# Swapping residues in an antibody Fv against a putative pre-16S rRNA nuclease

Target, a putative pre-16S rRNA nuclease from Gemmataceae (possibly one domain of it): MTLPARGRLLGIDPGTVRIGLAVCDPDRIIASPHGTYERRSPDADAAFFRQLMKAEQIVGFVVGLPISLNDTEGPKAKESREFAMWLTAETGLPVAFSDERFTSSYAEDSLIAAGVRRDKRKGKRDRIAAQFILQAFLDVK

Starting Fv, numbered sequentially along each chain: VH: EVQLVESGGGLVQPGGSLRLSCAASGFDIDDYSIHWVRKAPGKGLEWVARIYPSTGVTRYADSVKGRFTISADTSKNTAYLQMNSLRAEDTAVYYCSRANEQLLFAFDYWGQGTLVTVSS VL: DIQMTQSPSSLSASVGDRVTITCRASQDIRIELAWYQEKPGKAPKLLIYSATSLQSGVPSRFSGSRSGTDFTLTISSLQPEDFATYYCQQTYIEPLTFGQGTKVEIK

Structure prediction before any mutation:
């Protein structure tokens, strides 16, 4: 199940509590932060993604895949793959993975450099991390 | 405190134009979708248009497609509705609201509305 | 487009009455329905989201329920401030659509 050649993608920084979101243009050049979604029930989360994919005309997802520095997949990577399987089942759209090693650190450093206060950085960090995940995917392919 | 304040309503002749503003405070419009909803005299609520300011993606009701344009200026934390080729049936109180994705896109805050009257 | 059929269009009730308002969707909208209260000269106010979830700051006498494509707003004991017009809204697919409204009047 592969991504379509064109159309908007939704970049996802998956978490157990909060999910960072980013979208790209239809030509897949620039990733932009979209927002942060706080997880609720599986039914509410599924409704959120189905509505968002229609509203933003999403044709596929890019999910961050945390790989350890020794290139092994741990419990967090398994959770990301399970999330992706669930997402495809609920939306019918394909999911690709992007290596998210260091993306949260880069997002936090970017916000600190811009002078964003700590109490504001948590939400912005999540969607900035999602933006980096998506942009890295766009830049490789 | 979350607030939305509409302005720019008034009396206009059929075929005329108006530009409505929706000034937001207490939140960043870049984090939400912004919607216009109208209530015509003696009628119910009708959804008109929305924008995701973060991406610029827009949608319109069929009744206004091609005549109305929704836009946003995130630096001013303000959304706009440019209304062209106005008709008598566009007469309504126009509300702006934000959709909260966390509440499955329910409109959790609304402005007080601005009246648009299209009359000869 | 999804049509939301709201009933009744109006009702008269006394303070303390149990009031129910129904809304039917023309197709399955899952749980993606909201209820709003509108008073004259004021903006609409969100009461219920996701069909059954009470918005913060809304009194617990308000509740929502779902059975398939039929949705109900219930006010368990009507208060003087509850005399208003109520709208349901589907948030499932654009164009977003509202019911025609139910005016709750004092008997």
């Amino acid at each position: 199940m592969t991504l379509p050649a064109r159309g908007r993608l939704l970049g996802i920084d998956p978490g157990t509590v909060r999910i960072g979101l980013a979208v790209c243009d239809p030509d897949r050049i620039i990733a932009s932060p979209h927002g942060t979604y706080e997880r609720r029930s599986p039914d509410a989360d599924a409704a959120f993604f189905r509505q968002l994919m229609k509203a933003e005309q999403i044709v596929g997802f890019v999910v961050g895949l945390p790989i350890s520095l020794n290139d092994t997949e741990g419990p967090k990577a398994k959770e990301s793959r399970e999330f992706a399987m669930w997402l495809t089942a609920e939306t019918g759209l394909p999911v690709a993975f992007s290596d998210e090693r260091f993306t949260s650190s880069y997002a936090e450093d970017s916000l600190i450099a811009a002078g964003v206060r700590r109490d504001k950085r948590k939400g912005k960090r999540d969607r900035i991390a999602a933006q980096f995940i998506l942009q890295a995917f766009l830049d490789v392919k | 405190e979350v607030q939305l304040v509409e302005s720019g309503g008034g009396l206009v002749q059929p075929g005329g134009s108006l530009r409505l503003s929706c000034a937001a405070s207490g939140f960043d419009i870049d984090d939400y979708s912004i919607h216009w909803v109208r209530k015509a005299p003696g009628k119910g609520l009708e959804w008109v248009a929305r924008i995701y300011p973060s991406t610029g993606v827009t949608r319109y009701a069929d009744s206004v497609k091609g005549r109305f344009t929704i836009s946003a200026d995130t630096s001013k934390n303000t959304a706009y509705l440019q209304m062209n080729s106005l008709r008598a049936e566009d007469t309504a109180v126009y509300y702006c609201s934000r959709a909260n994705e966390q509440l499955l896109f329910a409109f959790d805050y609304w402005g007080q509305g601005t009246l648009v009257t299209v009359s000869s | 487009d999804i049509q939301m059929t709201q009933s009744p269009s109006s009702l008269s009730a006394s303070v303390g009455d149990r009031v129910t308002i129904t809304c039917r969707a023309s197709q399955d909208i899952r749980i993606e329905l909201a209820w709003y209260q509108e008073k004259p000269g004021k903006a609409p106010k969100l009461l219920i989201y996701s069909a059954t979830s009470l918005q913060s700051g809304v009194p617990s006498r308000f509740s929502g329920s779902r059975s398939g494509t039929d949705f109900t707003l219930t006010i368990s004991s009507l208060q003087p401030e509850d005399f208003a017009t109520y709208y349901c809204q589907q948030t499932y697919i654009e164009p977003l659509t509202f019911g025609q409204g139910t005016k709750v009047e004092i008997k």

All structures and binding effects here are computed estimates that only experiments could confirm.

## 1. Heavy-chain Thr55Asp

Here heavy-chain Thr55Asp sharply lowered predicted binding relative to the starting design. Thr55, in CDR-H2, had hydrogen-bonded to the target's Glu56, whereas the mutant could not be placed reliably on the target. Aspartate probably fitted badly because it replaces a hydroxyl donor with a negative charge beside another carboxylate. Thr55 stayed.

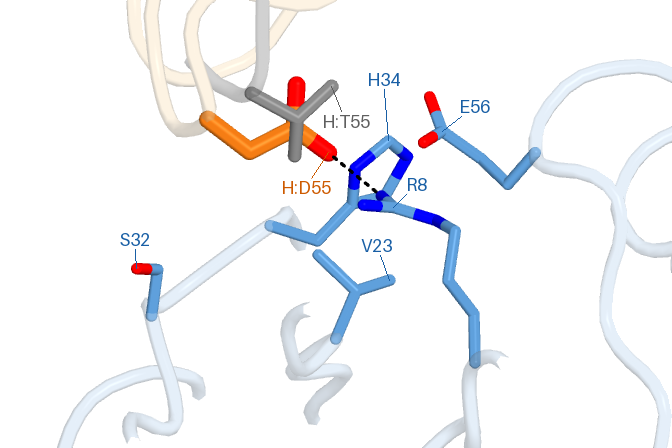
Heavy-chain Thr55Asp near the target's Glu56, Arg8 and His34, with the old side chain gray, the new one orange and target residues blue. The close-ups each come from a single predicted structure, whose polar contacts are dashed; the description keeps to bonds found in a majority of the models.

## 2. Heavy-chain Glu101Ser and light-chain Tyr49Asn

When heavy-chain Glu101Ser and light-chain Tyr49Asn went in together, predicted affinity fell steeply. Glu101, in CDR-H3, had hydrogen-bonded to the target's His34 and rested against both His34 and Phe48. Framework residue Tyr49 had only grazed the target's Arg40.

No dependable binding geometry emerged. Serine may be too short to do glutamate's job, but the two swaps could not be judged separately. Neither was kept.

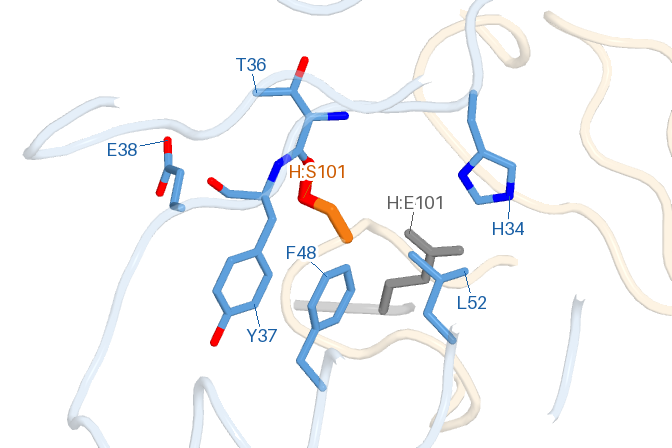
Heavy-chain Glu101Ser among target residues including His34, Phe48 and Leu52.

## 3. Light-chain Glu32Trp

Introducing light-chain Glu32Trp greatly decreased modelled affinity. Glu32, in CDR-L1, had lain against Ala47 on a target helix, and the mutant's position on the target was uncertain. A rigid indole may need more room than this spot offers, and it also gives up glutamate's polar end. The starting design remained the best design so far.

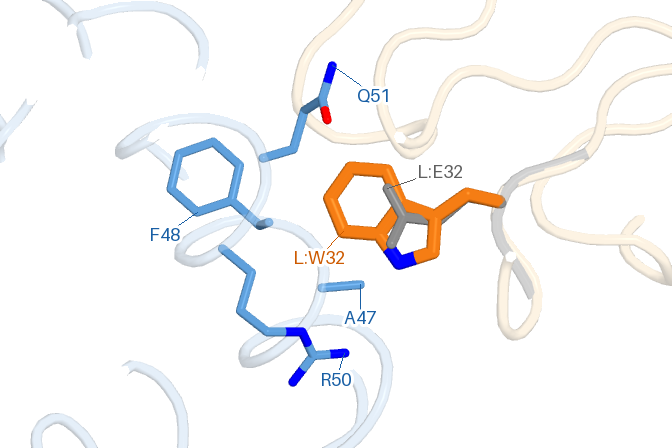
Light-chain Glu32Trp laid onto the earlier design's pose, beside the target's Ala47, Arg50 and Gln51.

## 4. Heavy-chain Phe105Leu

In this binder, heavy-chain Phe105Leu strongly boosted predicted binding. Phe105, in CDR-H3, had touched the target's Phe48, Gln51 and Leu52. Leucine kept only the Gln51 contact, but the backbone of neighbouring heavy-chain Leu104 gained a hydrogen bond to Gln51.

The smaller side chain may have let the loop settle against the helix, which suggests that fit mattered more than the breadth of one residue's contacts. This mutant became the best design so far.

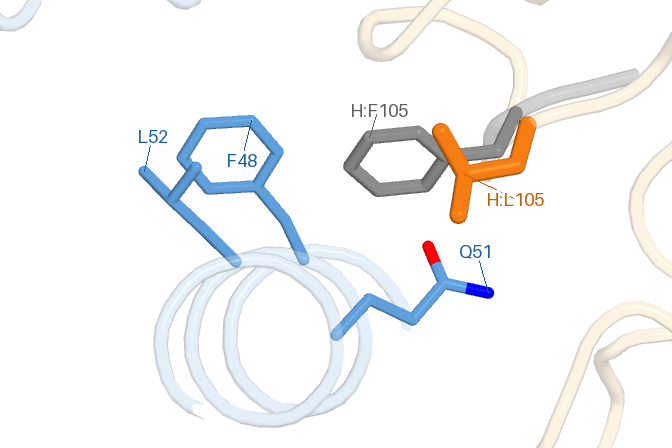
Heavy-chain Phe105Leu beside the target's Phe48, Gln51 and Leu52.

## 5. Heavy-chain Leu104Met

Here heavy-chain Leu104Met lowered computed binding by a wide margin. Besides making its backbone bond, this CDR-H3 leucine had nestled against the target's Ala44, Ala47, Phe48 and Gln51. The methionine mutant gave no trustworthy complex. Both residues are hydrophobic, so shape is the likelier explanation: a long, flexible chain may not fill the patch as leucine's forked tip does. Leu104 was retained.

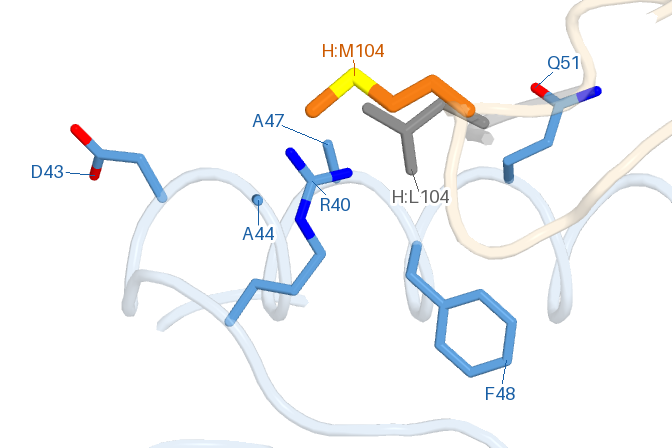
Heavy-chain Leu104Met with target residues including Ala44, Ala47, Phe48 and Gln51.

## 6. Heavy-chain Leu103Val

When heavy-chain Leu103Val was put into the binder, predicted affinity dropped sharply. Leu103 had merely brushed the target's Arg40, yet the mutant could not be docked with any certainty. So faint a contact does not explain the loss. Valine branches closer to the backbone and might have altered the shape of CDR-H3. The swap was discarded.

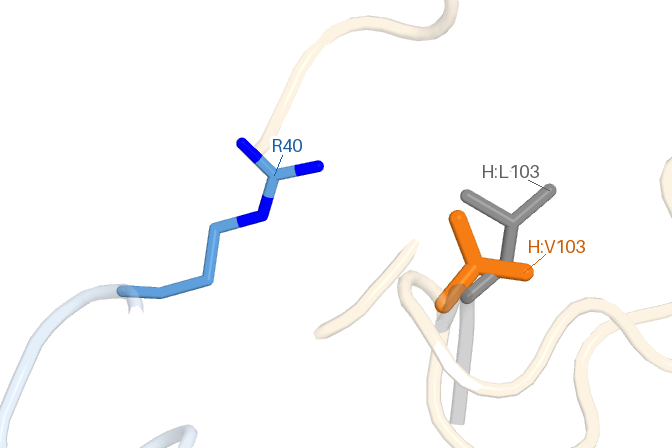
Heavy-chain Leu103Val near the target's Arg40.

## 7. Heavy-chain Thr55Asp

Introducing heavy-chain Thr55Asp, this time alongside Leu105, greatly decreased predicted affinity compared with the best design so far. Thr55 had still been hydrogen-bonded to the target's Glu56, and the aspartate mutant again lacked a reliable placement. The same result in two backgrounds supported the idea of repulsion between the acids, and threonine stayed.

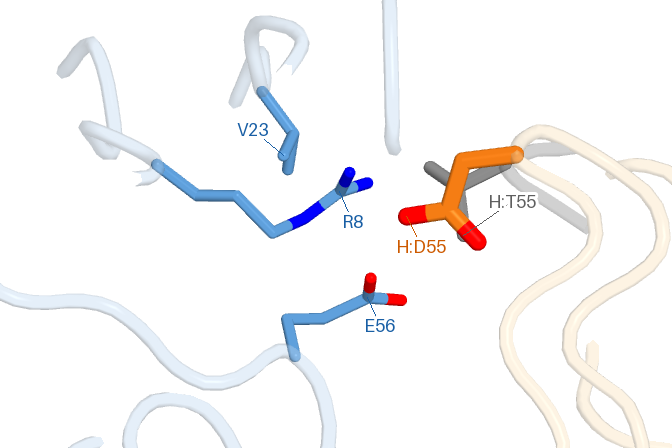
Heavy-chain Thr55Asp laid onto the earlier design's pose, near the target's Arg8, Val23 and Glu56.

## 8. Heavy-chain Val57Thr

In this binder, heavy-chain Val57Thr improved modelled binding. Val57, in CDR-H2, had made only glancing contact with the target's Ala55. Threonine sat against the target's Glu56 and hydrogen-bonded to it.

The two side chains are nearly the same shape, with a hydroxyl in place of one methyl. The swap therefore probably gave the carboxylate another donor without demanding extra space. It joined Leu105 in the best design so far.

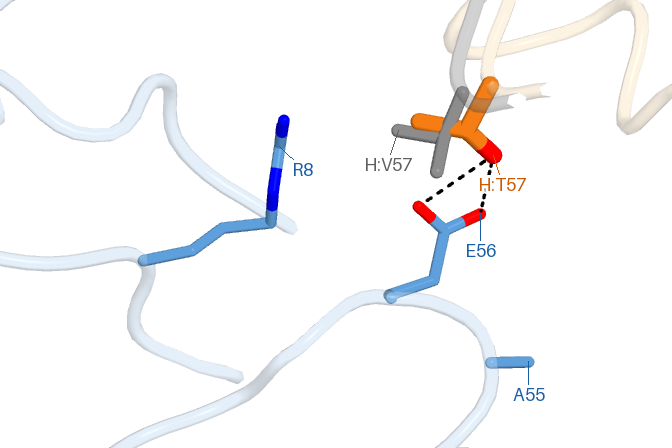
Heavy-chain Val57Thr beside the target's Arg8, Ala55 and Glu56.

## 9. Light-chain Tyr49Lys

Here light-chain Tyr49Lys cut predicted binding severely. The framework tyrosine had only skimmed the target's Arg40, and the mutant's binding geometry was unresolved. Lysine could have been repelled by that arginine. Alternatively, the ring may support nearby loops, which would also fit the earlier double mutant containing Tyr49Asn. Tyrosine was kept.

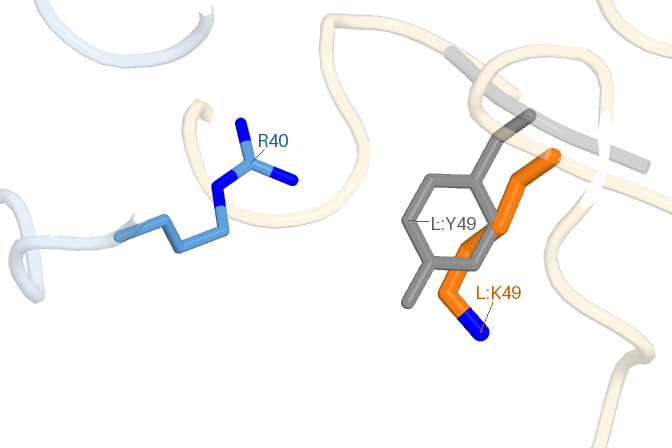
Light-chain Tyr49Lys near the target's Arg40.

## 10. Heavy-chain Leu104Ile

When heavy-chain Leu104Ile went in, computed affinity fell far below that of the best design so far. Isoleucine still touched the target's Ala47 and Phe48, but it lost leucine's contacts with Ala44 and Gln51, including the backbone hydrogen bond. The backbone of light-chain Tyr92 gained a bond to Gln51, apparently too little to compensate.

Like methionine, this isomer suggested that the site needs leucine's particular shape as well as its hydrophobicity. Leu104 stayed.

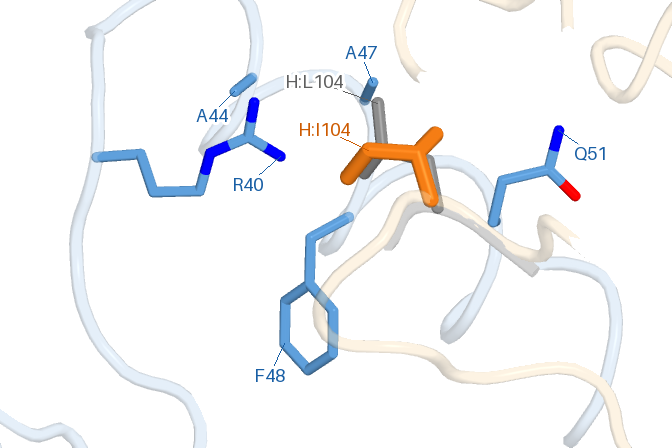
Heavy-chain Leu104Ile with target residues including Ala44, Ala47, Phe48 and Gln51.

## 11. Heavy-chain Leu105Tyr

Introducing heavy-chain Leu105Tyr decreased predicted affinity drastically. Leucine had rested against the target's Gln51, while the tyrosine mutant yielded no credible arrangement of the two proteins. Together with the earlier gain from removing phenylalanine, this suggested that an aromatic ring is too bulky here. The swap was dropped.

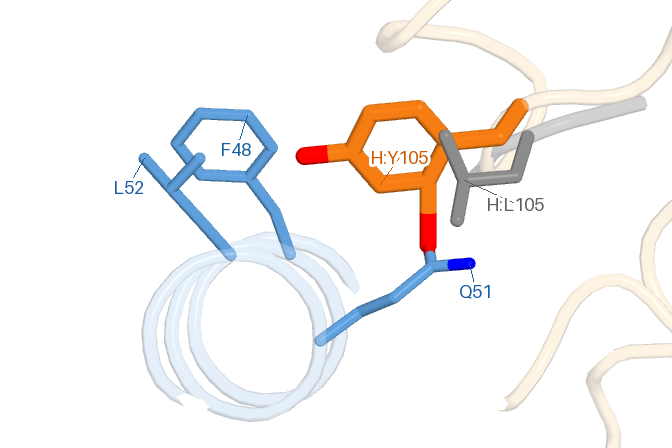
Heavy-chain Leu105Tyr beside the target's Phe48, Gln51 and Leu52.

## 12. Heavy-chain Ser54Asp and light-chain Ser53Thr

In this binder, heavy-chain Ser54Asp with light-chain Ser53Thr greatly reduced modelled binding. Ser54, in CDR-H2, had lightly touched the target's Pro33 and His34. Aspartate hydrogen-bonded to His34 but brought its negative charge close to the target's Glu56.

In CDR-L2, Ser53 had grazed the target's Arg40, and threonine made no persistent target contact. Arg40 also lost hydrogen bonds from the heavy-chain Gln102 backbone and light-chain Ser50. Repulsion near Glu56 would echo Thr55Asp, although either swap might have been responsible. Neither was carried forward.

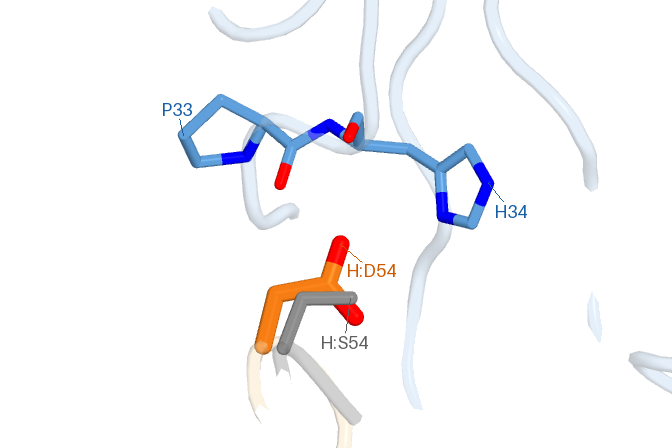
Heavy-chain Ser54Asp beside the target's Pro33 and His34.

## 13. Heavy-chain Tyr52Arg and light-chain Leu96Phe

Here heavy-chain Tyr52Arg with light-chain Leu96Phe raised predicted binding. Tyr52, in CDR-H2, had leaned on the target's His34 and Ala55, whereas arginine hydrogen-bonded to the His34 backbone. Light-chain position 96, in CDR-L3, had no lasting target contact before or after, and light-chain Ser50 lost its bond to the target's Arg40.

Arginine's long reach and donor groups suit a backbone carbonyl, but phenylalanine could have helped indirectly by supporting the loops. Neither swap could be credited alone, and both entered the best design so far.

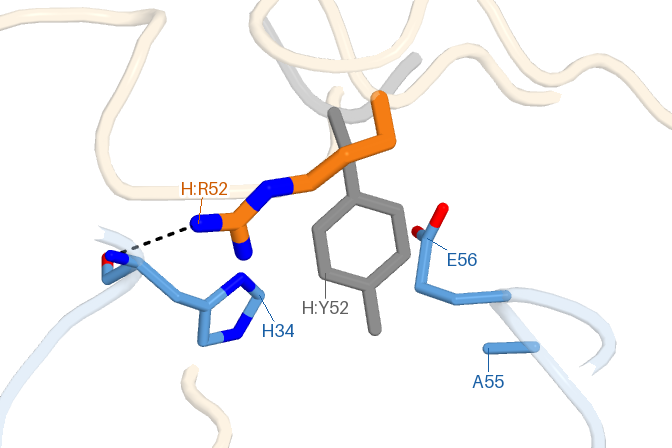
Heavy-chain Tyr52Arg near the target's His34, Ala55 and Glu56.

## 14. Heavy-chain Leu105Phe

When heavy-chain Leu105Phe restored the original residue, predicted affinity fell heavily. Phenylalanine touched the target's Gln51 as leucine had, and light-chain Phe96 now reached it too. However, Gln51 lost its hydrogen bonds with the heavy-chain Leu104 backbone and the light-chain Thr91 side chain, along with its contact with light-chain Glu32.

The ring seemed to disturb the network around Gln51, consistent with the other changes at this position. Leu105 stayed.

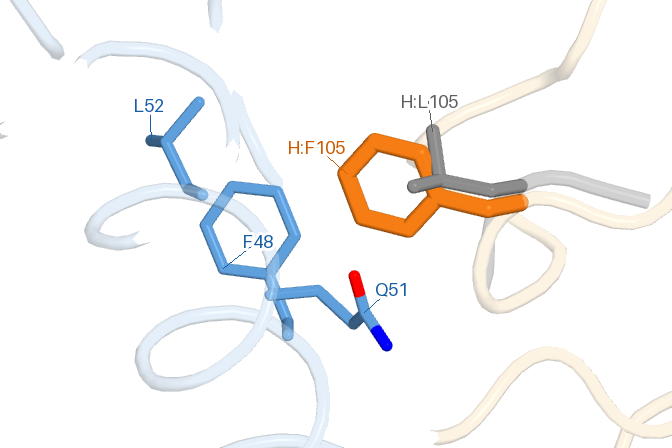
Heavy-chain Leu105Phe beside the target's Phe48, Gln51 and Leu52.

## What this target wants from a binder

The best design overall was mutant 13, carrying heavy-chain Tyr52Arg, Val57Thr and Phe105Leu and light-chain Leu96Phe. It was predicted to bind far better than the starting design, with a confidently modelled interface.

Final sequence: VH: EVQLVESGGGLVQPGGSLRLSCAASGFDIDDYSIHWVRKAPGKGLEWVARIRPSTGTTRYADSVKGRFTISADTSKNTAYLQMNSLRAEDTAVYYCSRANEQLLLAFDYWGQGTLVTVSS VL: DIQMTQSPSSLSASVGDRVTITCRASQDIRIELAWYQEKPGKAPKLLIYSATSLQSGVPSRFSGSRSGTDFTLTISSLQPEDFATYYCQQTYIEPFTFGQGTKVEIK

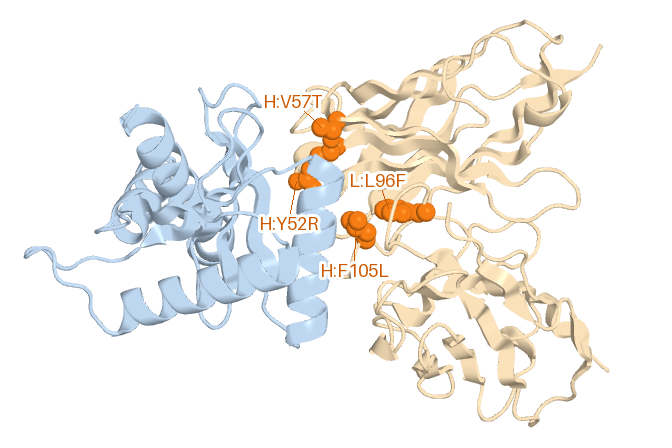
The whole final complex, with the target pale blue, the binder pale orange and side chains that differ from the start shown as orange spheres.

The predictions favored a close fit to the target helix bearing Ala47, Phe48 and Gln51. Leucine did best at both heavy-chain 104 and 105, with the Leu104 backbone and light-chain Thr91 hydrogen-bonding to Gln51 and light-chain Glu32 lying alongside.

At the target's Glu56, they favored small, neutral donors, namely threonines at heavy-chain 55 and 57. The target's His34 was held by heavy-chain Glu101 and Arg52, although neither was tested alone. Heavy-chain Asp31 formed a salt bridge with the target's Arg127, and heavy-chain Arg50 and Gln102 bonded to the target backbone at Ala55 and Glu38, respectively. Those three binder positions were never varied.

The predictions argued against acids near the target's Glu56, aromatic rings at heavy-chain 105, methionine or isoleucine at heavy-chain 104, and tryptophan at light-chain 32. They also favored keeping heavy-chain Leu103 and light-chain Tyr49, however little those residues touched the target.